The target is cytoplasmic dynein heavy chain from Saccharomyces cerevisiae.

Target sequence: GSHMKSIQDCEPTILEAQRGVKNIKKQQLTEIRSMVNPPSGVKIVMEAVCAILGYQFSNWRDIQQFIRKDDFIHNIVHYDTTLHMKPQIRKYMEEEFLSDPNFTYETINRASKACGPLYQWVNAQINFSKCLENVDPLRQE

Starting nanobody, numbered sequentially along the chain: DVQLVESGGGLVQPGGSLRLSCAASESGFSFLYDAWYRQGPGEQRELVAVIITGGRTDYADSVKGRFTISRDNAKNMVYLLMSNLRPEDTAVYYCNRNPPLPWGQGTQVTVSS

The two are predicted to dock like this:
């Protein structure tokens, strides 16, 4: 029905973002994991990724420990937006990250090419959540 | 390493109250949010309540004013105080703090006369 088509209209962007994250080179990820003083673009995008995954870290060391886990990429790719990215959490992401002038693809991708796909994934999650809001009343009919 | 264990469910009459608990075994990480979900018979799992850092809360419209989510950071516990329960609140209730984690077994709440 039309509800399935509307959800399907939202899904391609999130699927493309997931593939981008899966394609991050292992060497690039290892490089980020070993940074002592990351560029601000690397730190902010990792803070945003961690926030979507449910973590609010105050320092790079905690972020570094988290992203070094073997399942880091897996957890990003398998994140269920429809279940977990509710409007209140999306609003938090918009207020804390999207309003920051350093939170742009250009800044983040320049800081690390591996972080470009992570930025795209963060934006895809937020946009998918917004897209789903336009569908939710129709899904309940 | 992280395990979230739901408890406190049971059989209660309409208008009654229950307090659900969610115990976590992990430490050392700062969590942005904690949430309660529920899944009724033949239904999709739905968000019931969320609490975000700073104590800000939000609720599903169907439970607003009747349910209260709270958090005890010292004990690493999350609670859902359910008041004025209705038969439509019957469901398995789940907590989640880290969306990639597998769902637990949940705790059954049954509201029946």

All structures and binding effects here come from computation rather than experiment.

## Round 1

The first replacement is p.Arg56Ala, in the binder's CDR2, where the arginine forms a salt bridge with target Glu95.

The variant comes out ahead in the prediction and becomes the working design. Ala56 only grazes target Gln88. Binder Pro99 and Pro100 now pack on target Leu53, and contact with target Gln56 is gained by Ser30 and lost by Thr53. The salt bridge appears dispensable, and removing the long side chain may let the loops settle more closely.

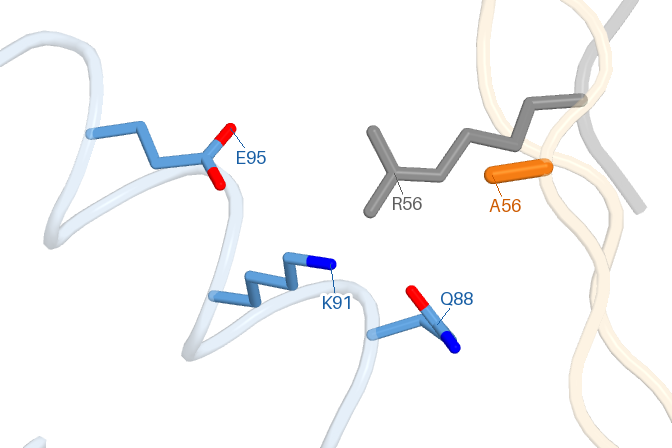
The p.Arg56Ala site near target Gln88, Lys91 and Glu95, with the old side chain gray, the new one orange and target residues blue. The close-ups each come from a single predicted structure, whose polar contacts are dashed; the discussion ignores those that don't recur across predictions.

## Round 2

CDR1 takes p.Ser30Gly and p.Phe31Tyr together. Ser30 rests against target Gln56 and shares a backbone hydrogen bond with it, while Phe31 packs on target Tyr55.

In the prediction the pair comes out ahead, and both are kept. Gly30 retains the backbone bond and Tyr31 the packing. Binder Thr53 now touches and hydrogen-bonds to target Gln56, while Phe29 leaves target Tyr55 and Phe57. Glycine's flexibility may help the loop adjust, but neither replacement can be credited alone.

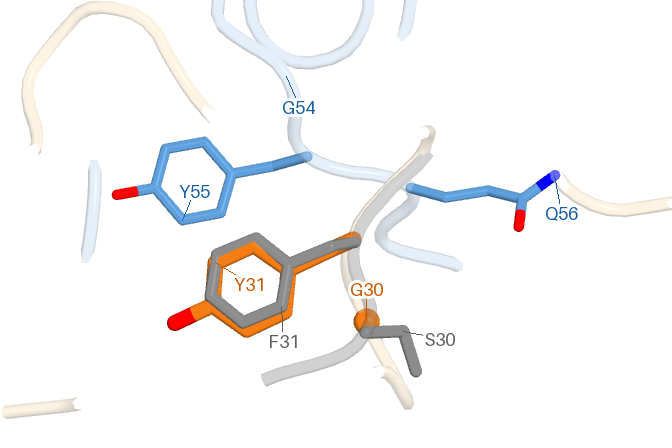
p.Ser30Gly and p.Phe31Tyr beside target Gly54, Tyr55 and Gln56.

## Round 3

In CDR3, p.Asn98Phe replaces an asparagine that lies against target Gly54 and Tyr55 and hydrogen-bonds to the latter.

This comes out far behind the working design in the prediction and is dropped. The model cannot place the binder reliably. A phenyl ring is probably too large for a spot so near the target's backbone, and it cannot supply the hydrogen bond.

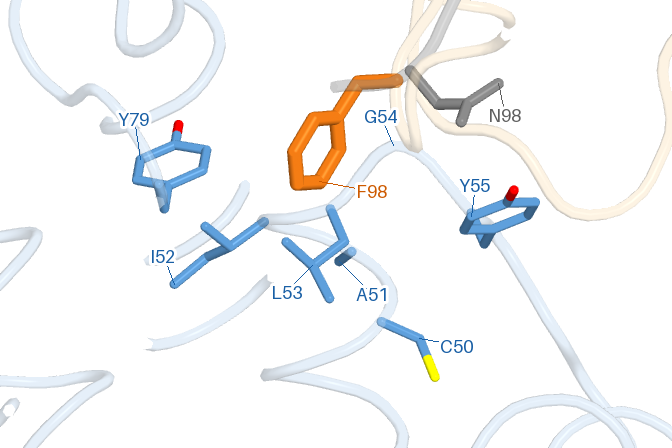
p.Asn98Phe laid onto the earlier pose, near target Leu53, Gly54 and Tyr55.

## Round 4

Binder Pro100, in CDR3, packs on target Leu53 and Asn75. The replacement is p.Pro100Ala.

The prediction has alanine coming out behind, so proline stays. Ala100 loses target Leu53 and just brushes Asn75. Binder Thr53 also loses its hydrogen bond to target Gln56, and Asn98 its packing on target Gly54. The proline ring likely provides both contact surface and stiffness for the loop.

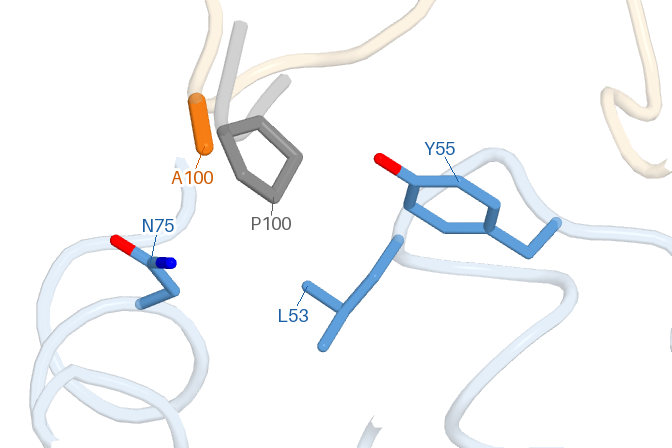
p.Pro100Ala with target Leu53, Tyr55 and Asn75.

## Round 5

This round combines p.Tyr33Ser, p.Asp58Glu, p.Pro99Gly and p.Pro100Phe. On the target, Tyr33 (CDR1) touches Gly54 and Ile89, and Asp58 (CDR2) touches Gln88. In CDR3, Pro99 meets target Leu53, Tyr79 and His84, and Pro100 meets Leu53 and Asn75.

The combination comes out far behind in the prediction and is discarded. No dependable binding arrangement emerges. Losing an aromatic ring and both prolines plausibly strips away packing and loosens CDR3, though the individual effects cannot be separated.

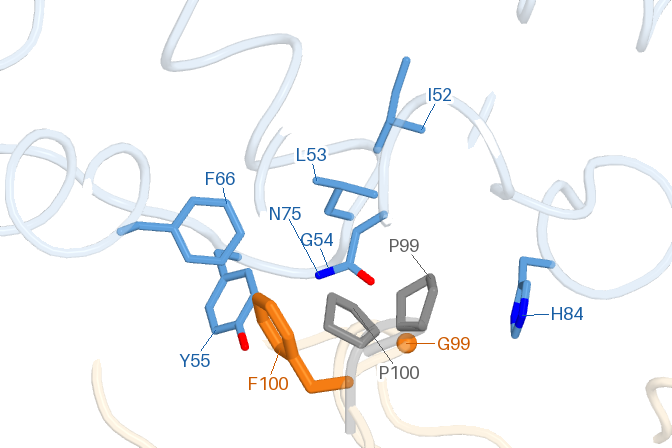
p.Pro99Gly and p.Pro100Phe overlaid on the earlier pose, near target Leu53, Tyr55, Asn75 and His84.

## Round 6

Next come p.Tyr31Asp in CDR1 and p.Asp58Ser in CDR2. The tyrosine packs on target Tyr55, and the aspartate on target Gln88.

Together they come out far behind in the prediction, and neither is kept. The binder's position becomes uncertain. A small acid may be a poor substitute for a ring against Tyr55, but shortening residue 58 could matter as well.

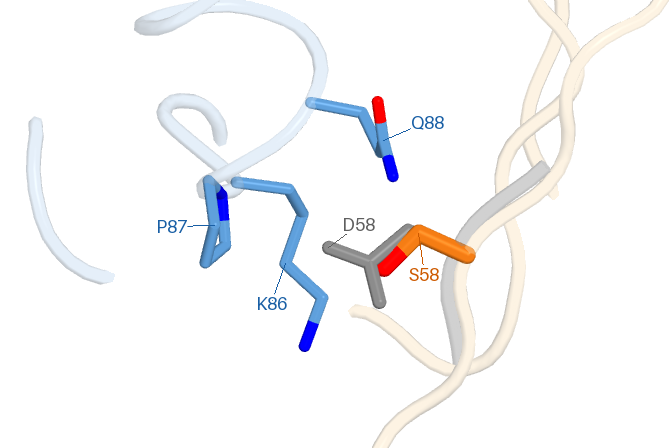
p.Asp58Ser on the earlier pose, beside target Lys86, Pro87 and Gln88.

## Round 7

The replacement p.Leu32Phe alters a CDR1 residue that packs on target Ala51, Gly54 and Tyr92 and makes a backbone hydrogen bond with Gly54.

Phenylalanine comes out far behind in the prediction, and leucine remains. With no trustworthy complex to inspect, the likely explanation is size: the ring is still hydrophobic, but may be too broad and rigid for this niche.

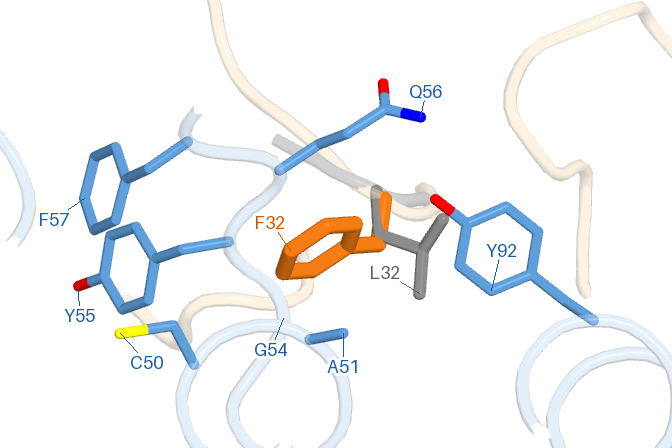
p.Leu32Phe superimposed on the earlier pose, among target Ala51, Gly54 and Tyr92.

## Round 8

CDR3 position 98 changes again, with p.Asn98Thr. The asparagine contacts target Gly54 and Tyr55, with a hydrogen bond to Tyr55.

Threonine comes out ahead in the prediction and joins the working design. It still packs on Tyr55, but now hydrogen-bonds to the backbone of target Leu53. A compact, uncharged polar side chain seems to suit the space, offering a hydroxyl to the backbone and a methyl for packing.

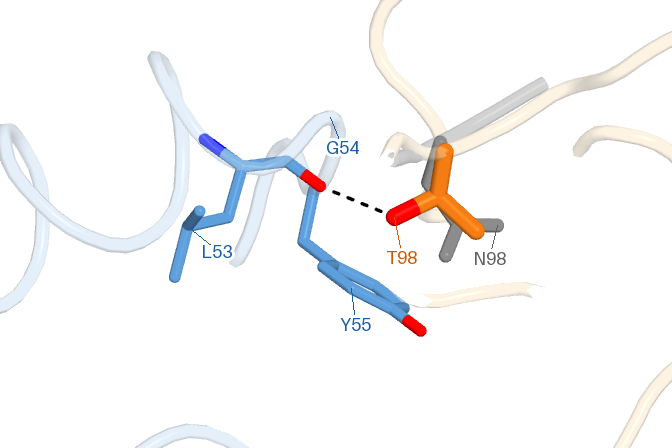
p.Asn98Thr next to target Leu53, Gly54 and Tyr55.

## Round 9

Here p.Tyr33Lys replaces the CDR1 ring that rests on target Gly54 and Ile89.

The predicted result is that lysine comes out far behind, so it is not carried forward. The model finds no convincing way to dock it. A flexible, charged chain probably covers this nonpolar patch less well than a flat ring.

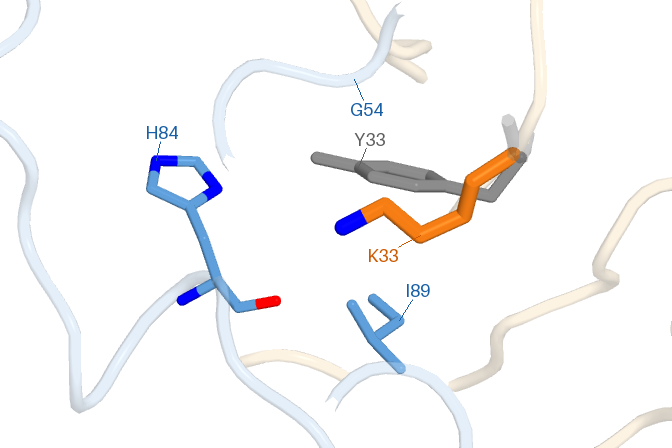
p.Tyr33Lys placed on the earlier pose, with target Gly54, His84 and Ile89.

## Round 10

With p.Leu32Lys, the change falls on the CDR1 leucine seated against target Ala51, Gly54 and Tyr92.

It comes out far behind in the prediction, leaving the working design as it is. Again the complex is poorly defined. Burying a charge here would be costly, and together with the phenylalanine result this suggests a site for a modest aliphatic side chain.

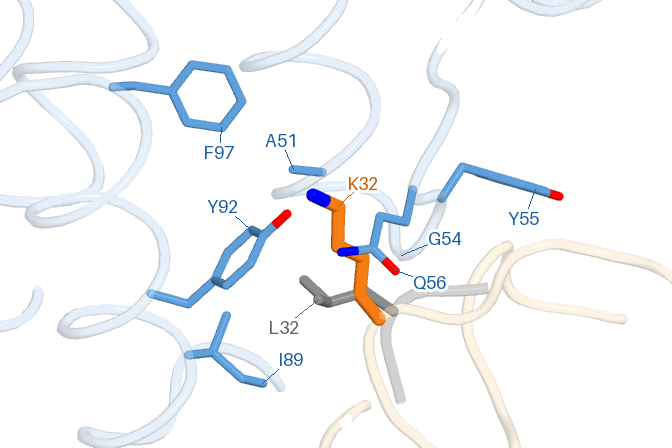
p.Leu32Lys laid onto the earlier pose, near target Ala51, Gly54, Ile89 and Tyr92.

## Round 11

At the start of CDR3, p.Arg97Ile replaces an arginine that makes only glancing contact with target Gly54.

The variant comes out far behind in the prediction and is set aside. It has no reliable placement, which so small a contact does not explain. Arg97 may support the shape of the binder's own loops.

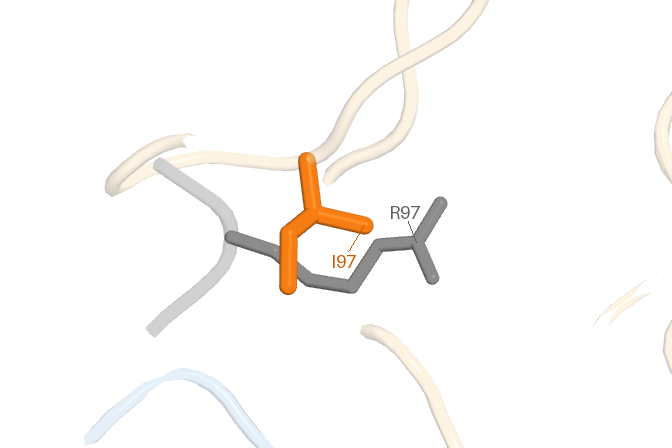
The p.Arg97Ile site, with no target residue close enough to be drawn.

## Round 12

Neighbors in CDR3 change through p.Thr98Val and p.Pro99Thr. Thr98 hydrogen-bonds to the backbone of target Leu53 and packs on Tyr55, while Pro99 packs on target Leu53, Tyr79 and His84.

The pair comes out behind in the prediction and is not retained. Val98 touches target Gly54 and Tyr55 but has no hydroxyl to offer. Thr99 gains a backbone hydrogen bond with target Leu53, yet packs only on Tyr79, and binder Pro100 loses Leu53. The new bond may not make up for the lost hydroxyl and thinner packing, though either replacement could be responsible.

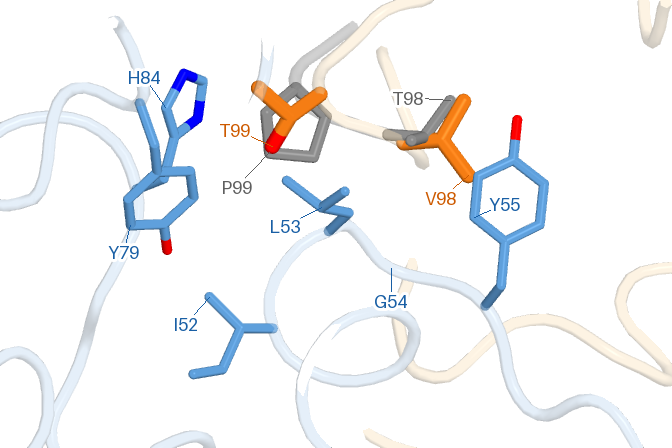
p.Thr98Val and p.Pro99Thr with target Leu53, Gly54, Tyr55, Tyr79 and His84.

## Round 13

The replacements are p.Tyr33Phe in CDR1, and p.Ile52Leu and p.Thr57Ile in CDR2. Tyr33 packs on target Gly54 and Ile89, Ile52 packs on target Gln88 and Ile89, and Thr57 scarcely reaches Gln88.

This set comes out ahead in the prediction and forms the new working design. Each new residue keeps its predecessor's contacts. Binder Ala56 now packs on target Gln88, and Asp58 adds target Lys86 and Pro87, while Thr53 loses its hydrogen bond and packing with target Gln56. CDR2 seems to sit more snugly on the helix bearing Gln88, an effect that cannot be assigned to one replacement.

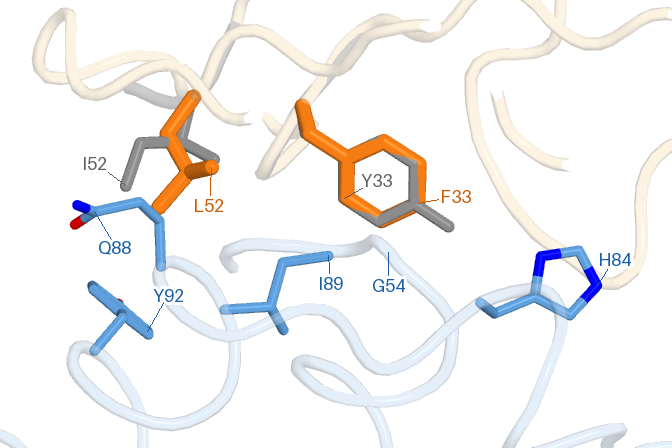
p.Tyr33Phe and p.Ile52Leu near target Gly54, Gln88, Ile89 and Tyr92.

## Round 14

This round pairs p.Gly30Asn in CDR1 with p.Thr98Asp in CDR3. Gly30 shares a backbone hydrogen bond with target Gln56, and Thr98 bonds to the backbone of target Leu53 and packs on Tyr55.

In the prediction they come out far behind, and both are dropped. No credible binding geometry results. Aspartate may put an unwelcome negative charge near the target's backbone carbonyls, although a role for Asn30 is not excluded.

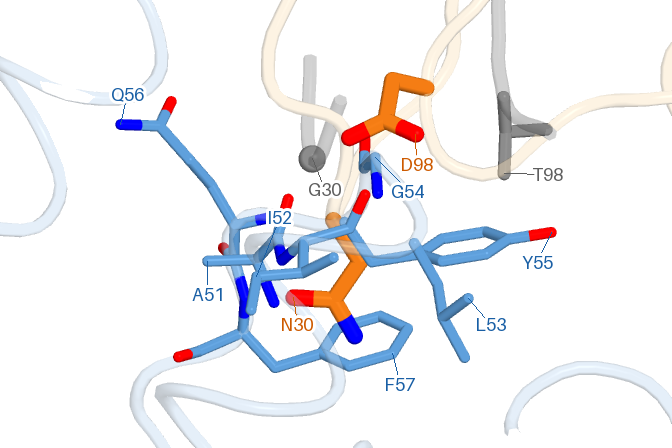
p.Gly30Asn and p.Thr98Asp overlaid on the earlier pose, along target Leu53, Gly54, Tyr55 and Gln56.

## Round 15

All three CDRs change, with p.Leu32Val, p.Thr53Ser, p.Pro99Val and p.Leu101Gly. Leu32 packs on target Ala51, Gly54 and Tyr92, and Pro99 on target Leu53, Tyr79 and His84. Thr53 only skims target Gln56, and Leu101 has no consistent partner.

The variant comes out ahead in the prediction, and all four are carried forward. Val32 keeps the leucine's contacts, including the backbone bond to Gly54, and adds target Gln56. Val99 keeps the proline's packing and gains a backbone hydrogen bond with target Leu53. Ser53 and Gly101 still make little or no contact. Binder Leu52 reaches target Tyr92, while Pro100 loses target Leu53 and Trp103 loses target His84.

Valine has the backbone NH that proline lacks and, unlike Thr99 in round 12, preserves the packing. That may help, but it is not tested alone.

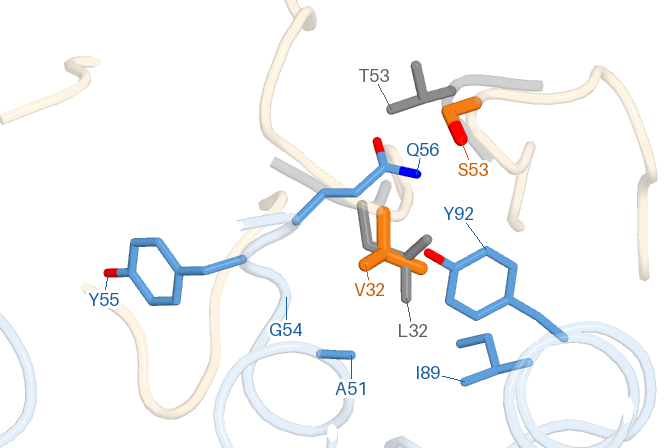
p.Leu32Val and p.Thr53Ser with target Ala51, Gly54, Gln56 and Tyr92.

## Round 16

Here p.Gly30Glu, p.Ser53Ala and p.Thr98Met arrive together, one in each CDR. Gly30 has its backbone bond to target Gln56, which Ser53 touches lightly, and Thr98 now only packs on target Tyr55.

The trio comes out far behind in the prediction and is discarded. The model cannot settle on a complex. Methionine may crowd position 98, as phenylalanine seems to, but the other replacements could contribute.

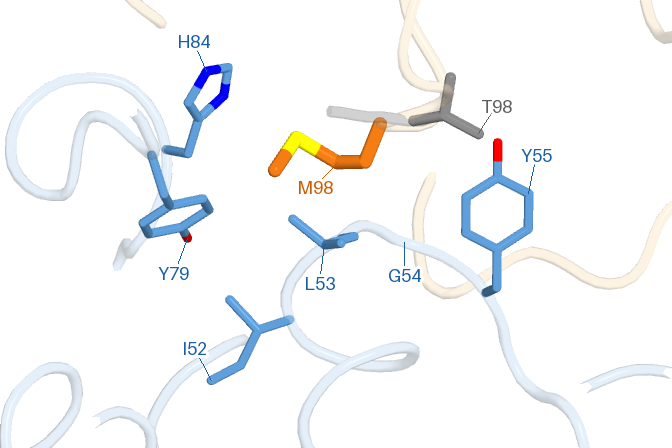
p.Thr98Met on the earlier pose, near target Leu53, Gly54, Tyr55 and Tyr79.

## Round 17

The single replacement p.Gly30Asp changes the CDR1 glycine whose backbone hydrogen-bonds to target Gln56.

It comes out about level in the prediction, and the working design keeps glycine. Asp30 preserves the bond, and binder Phe29 picks up target Asp62. A backbone contact probably depends little on the side chain, which makes position 98 the likelier source of trouble in rounds 14 and 16.

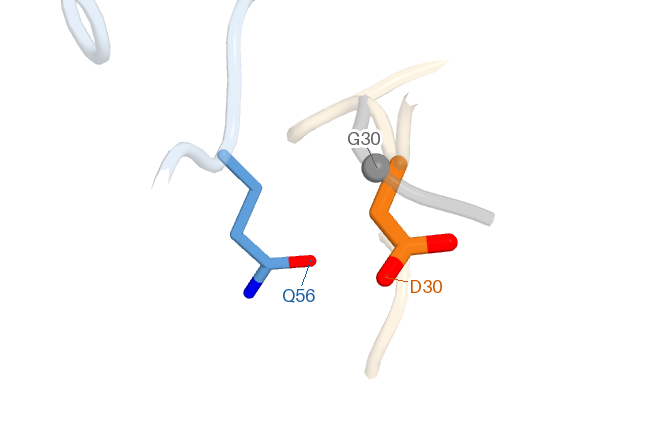
p.Gly30Asp beside target Gln56.

## The resulting design

The best design is the one from round 15, which carries the replacements of rounds 1, 2, 8, 13 and 15. It comes out far ahead of the start in the prediction, with a confidently modelled interface.

Its sequence: DVQLVESGGGLVQPGGSLRLSCAASESGFGYVFDAWYRQGPGEQRELVAVILSGGAIDYADSVKGRFTISRDNAKNMVYLLMSNLRPEDTAVYYCNRTVPGPWGQGTQVTVSS

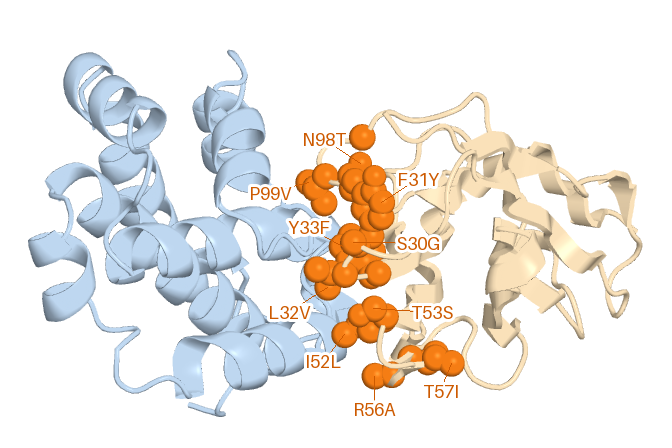
The whole final complex, with the target pale blue, the binder pale orange and side chains that differ from the start as orange spheres.

The predictions favor a binder that holds the backbone of target Leu53, Gly54 and Gln56 through its own backbone at positions 99, 32 and 30. Around those bonds, they favor aromatic rings at 31, against target Tyr55, and at 33, against target Gly54 and Ile89. Position 32 suits valine or leucine, and 98 a small neutral polar residue such as threonine. Nonpolar packing at 99 covers target Leu53, Tyr79 and His84, with proline preferred to alanine at 100.

On the neighboring target helices, an aliphatic residue at binder position 52 covers Gln88, Ile89 and Tyr92, while Ala56 and Asp58 meet Gln88, the latter hydrogen-bonding to its backbone. Framework Tyr37 and Leu47 add contacts with target Leu83, His84 and Lys86. The salt bridge to target Glu95 appears unnecessary.

The predictions disfavor a ring at 32 or 98, lysine at 32 or 33, and isoleucine in place of Arg97. Acids at 31 or 98 and methionine at 98 also look best avoided, though these are seen only in combinations.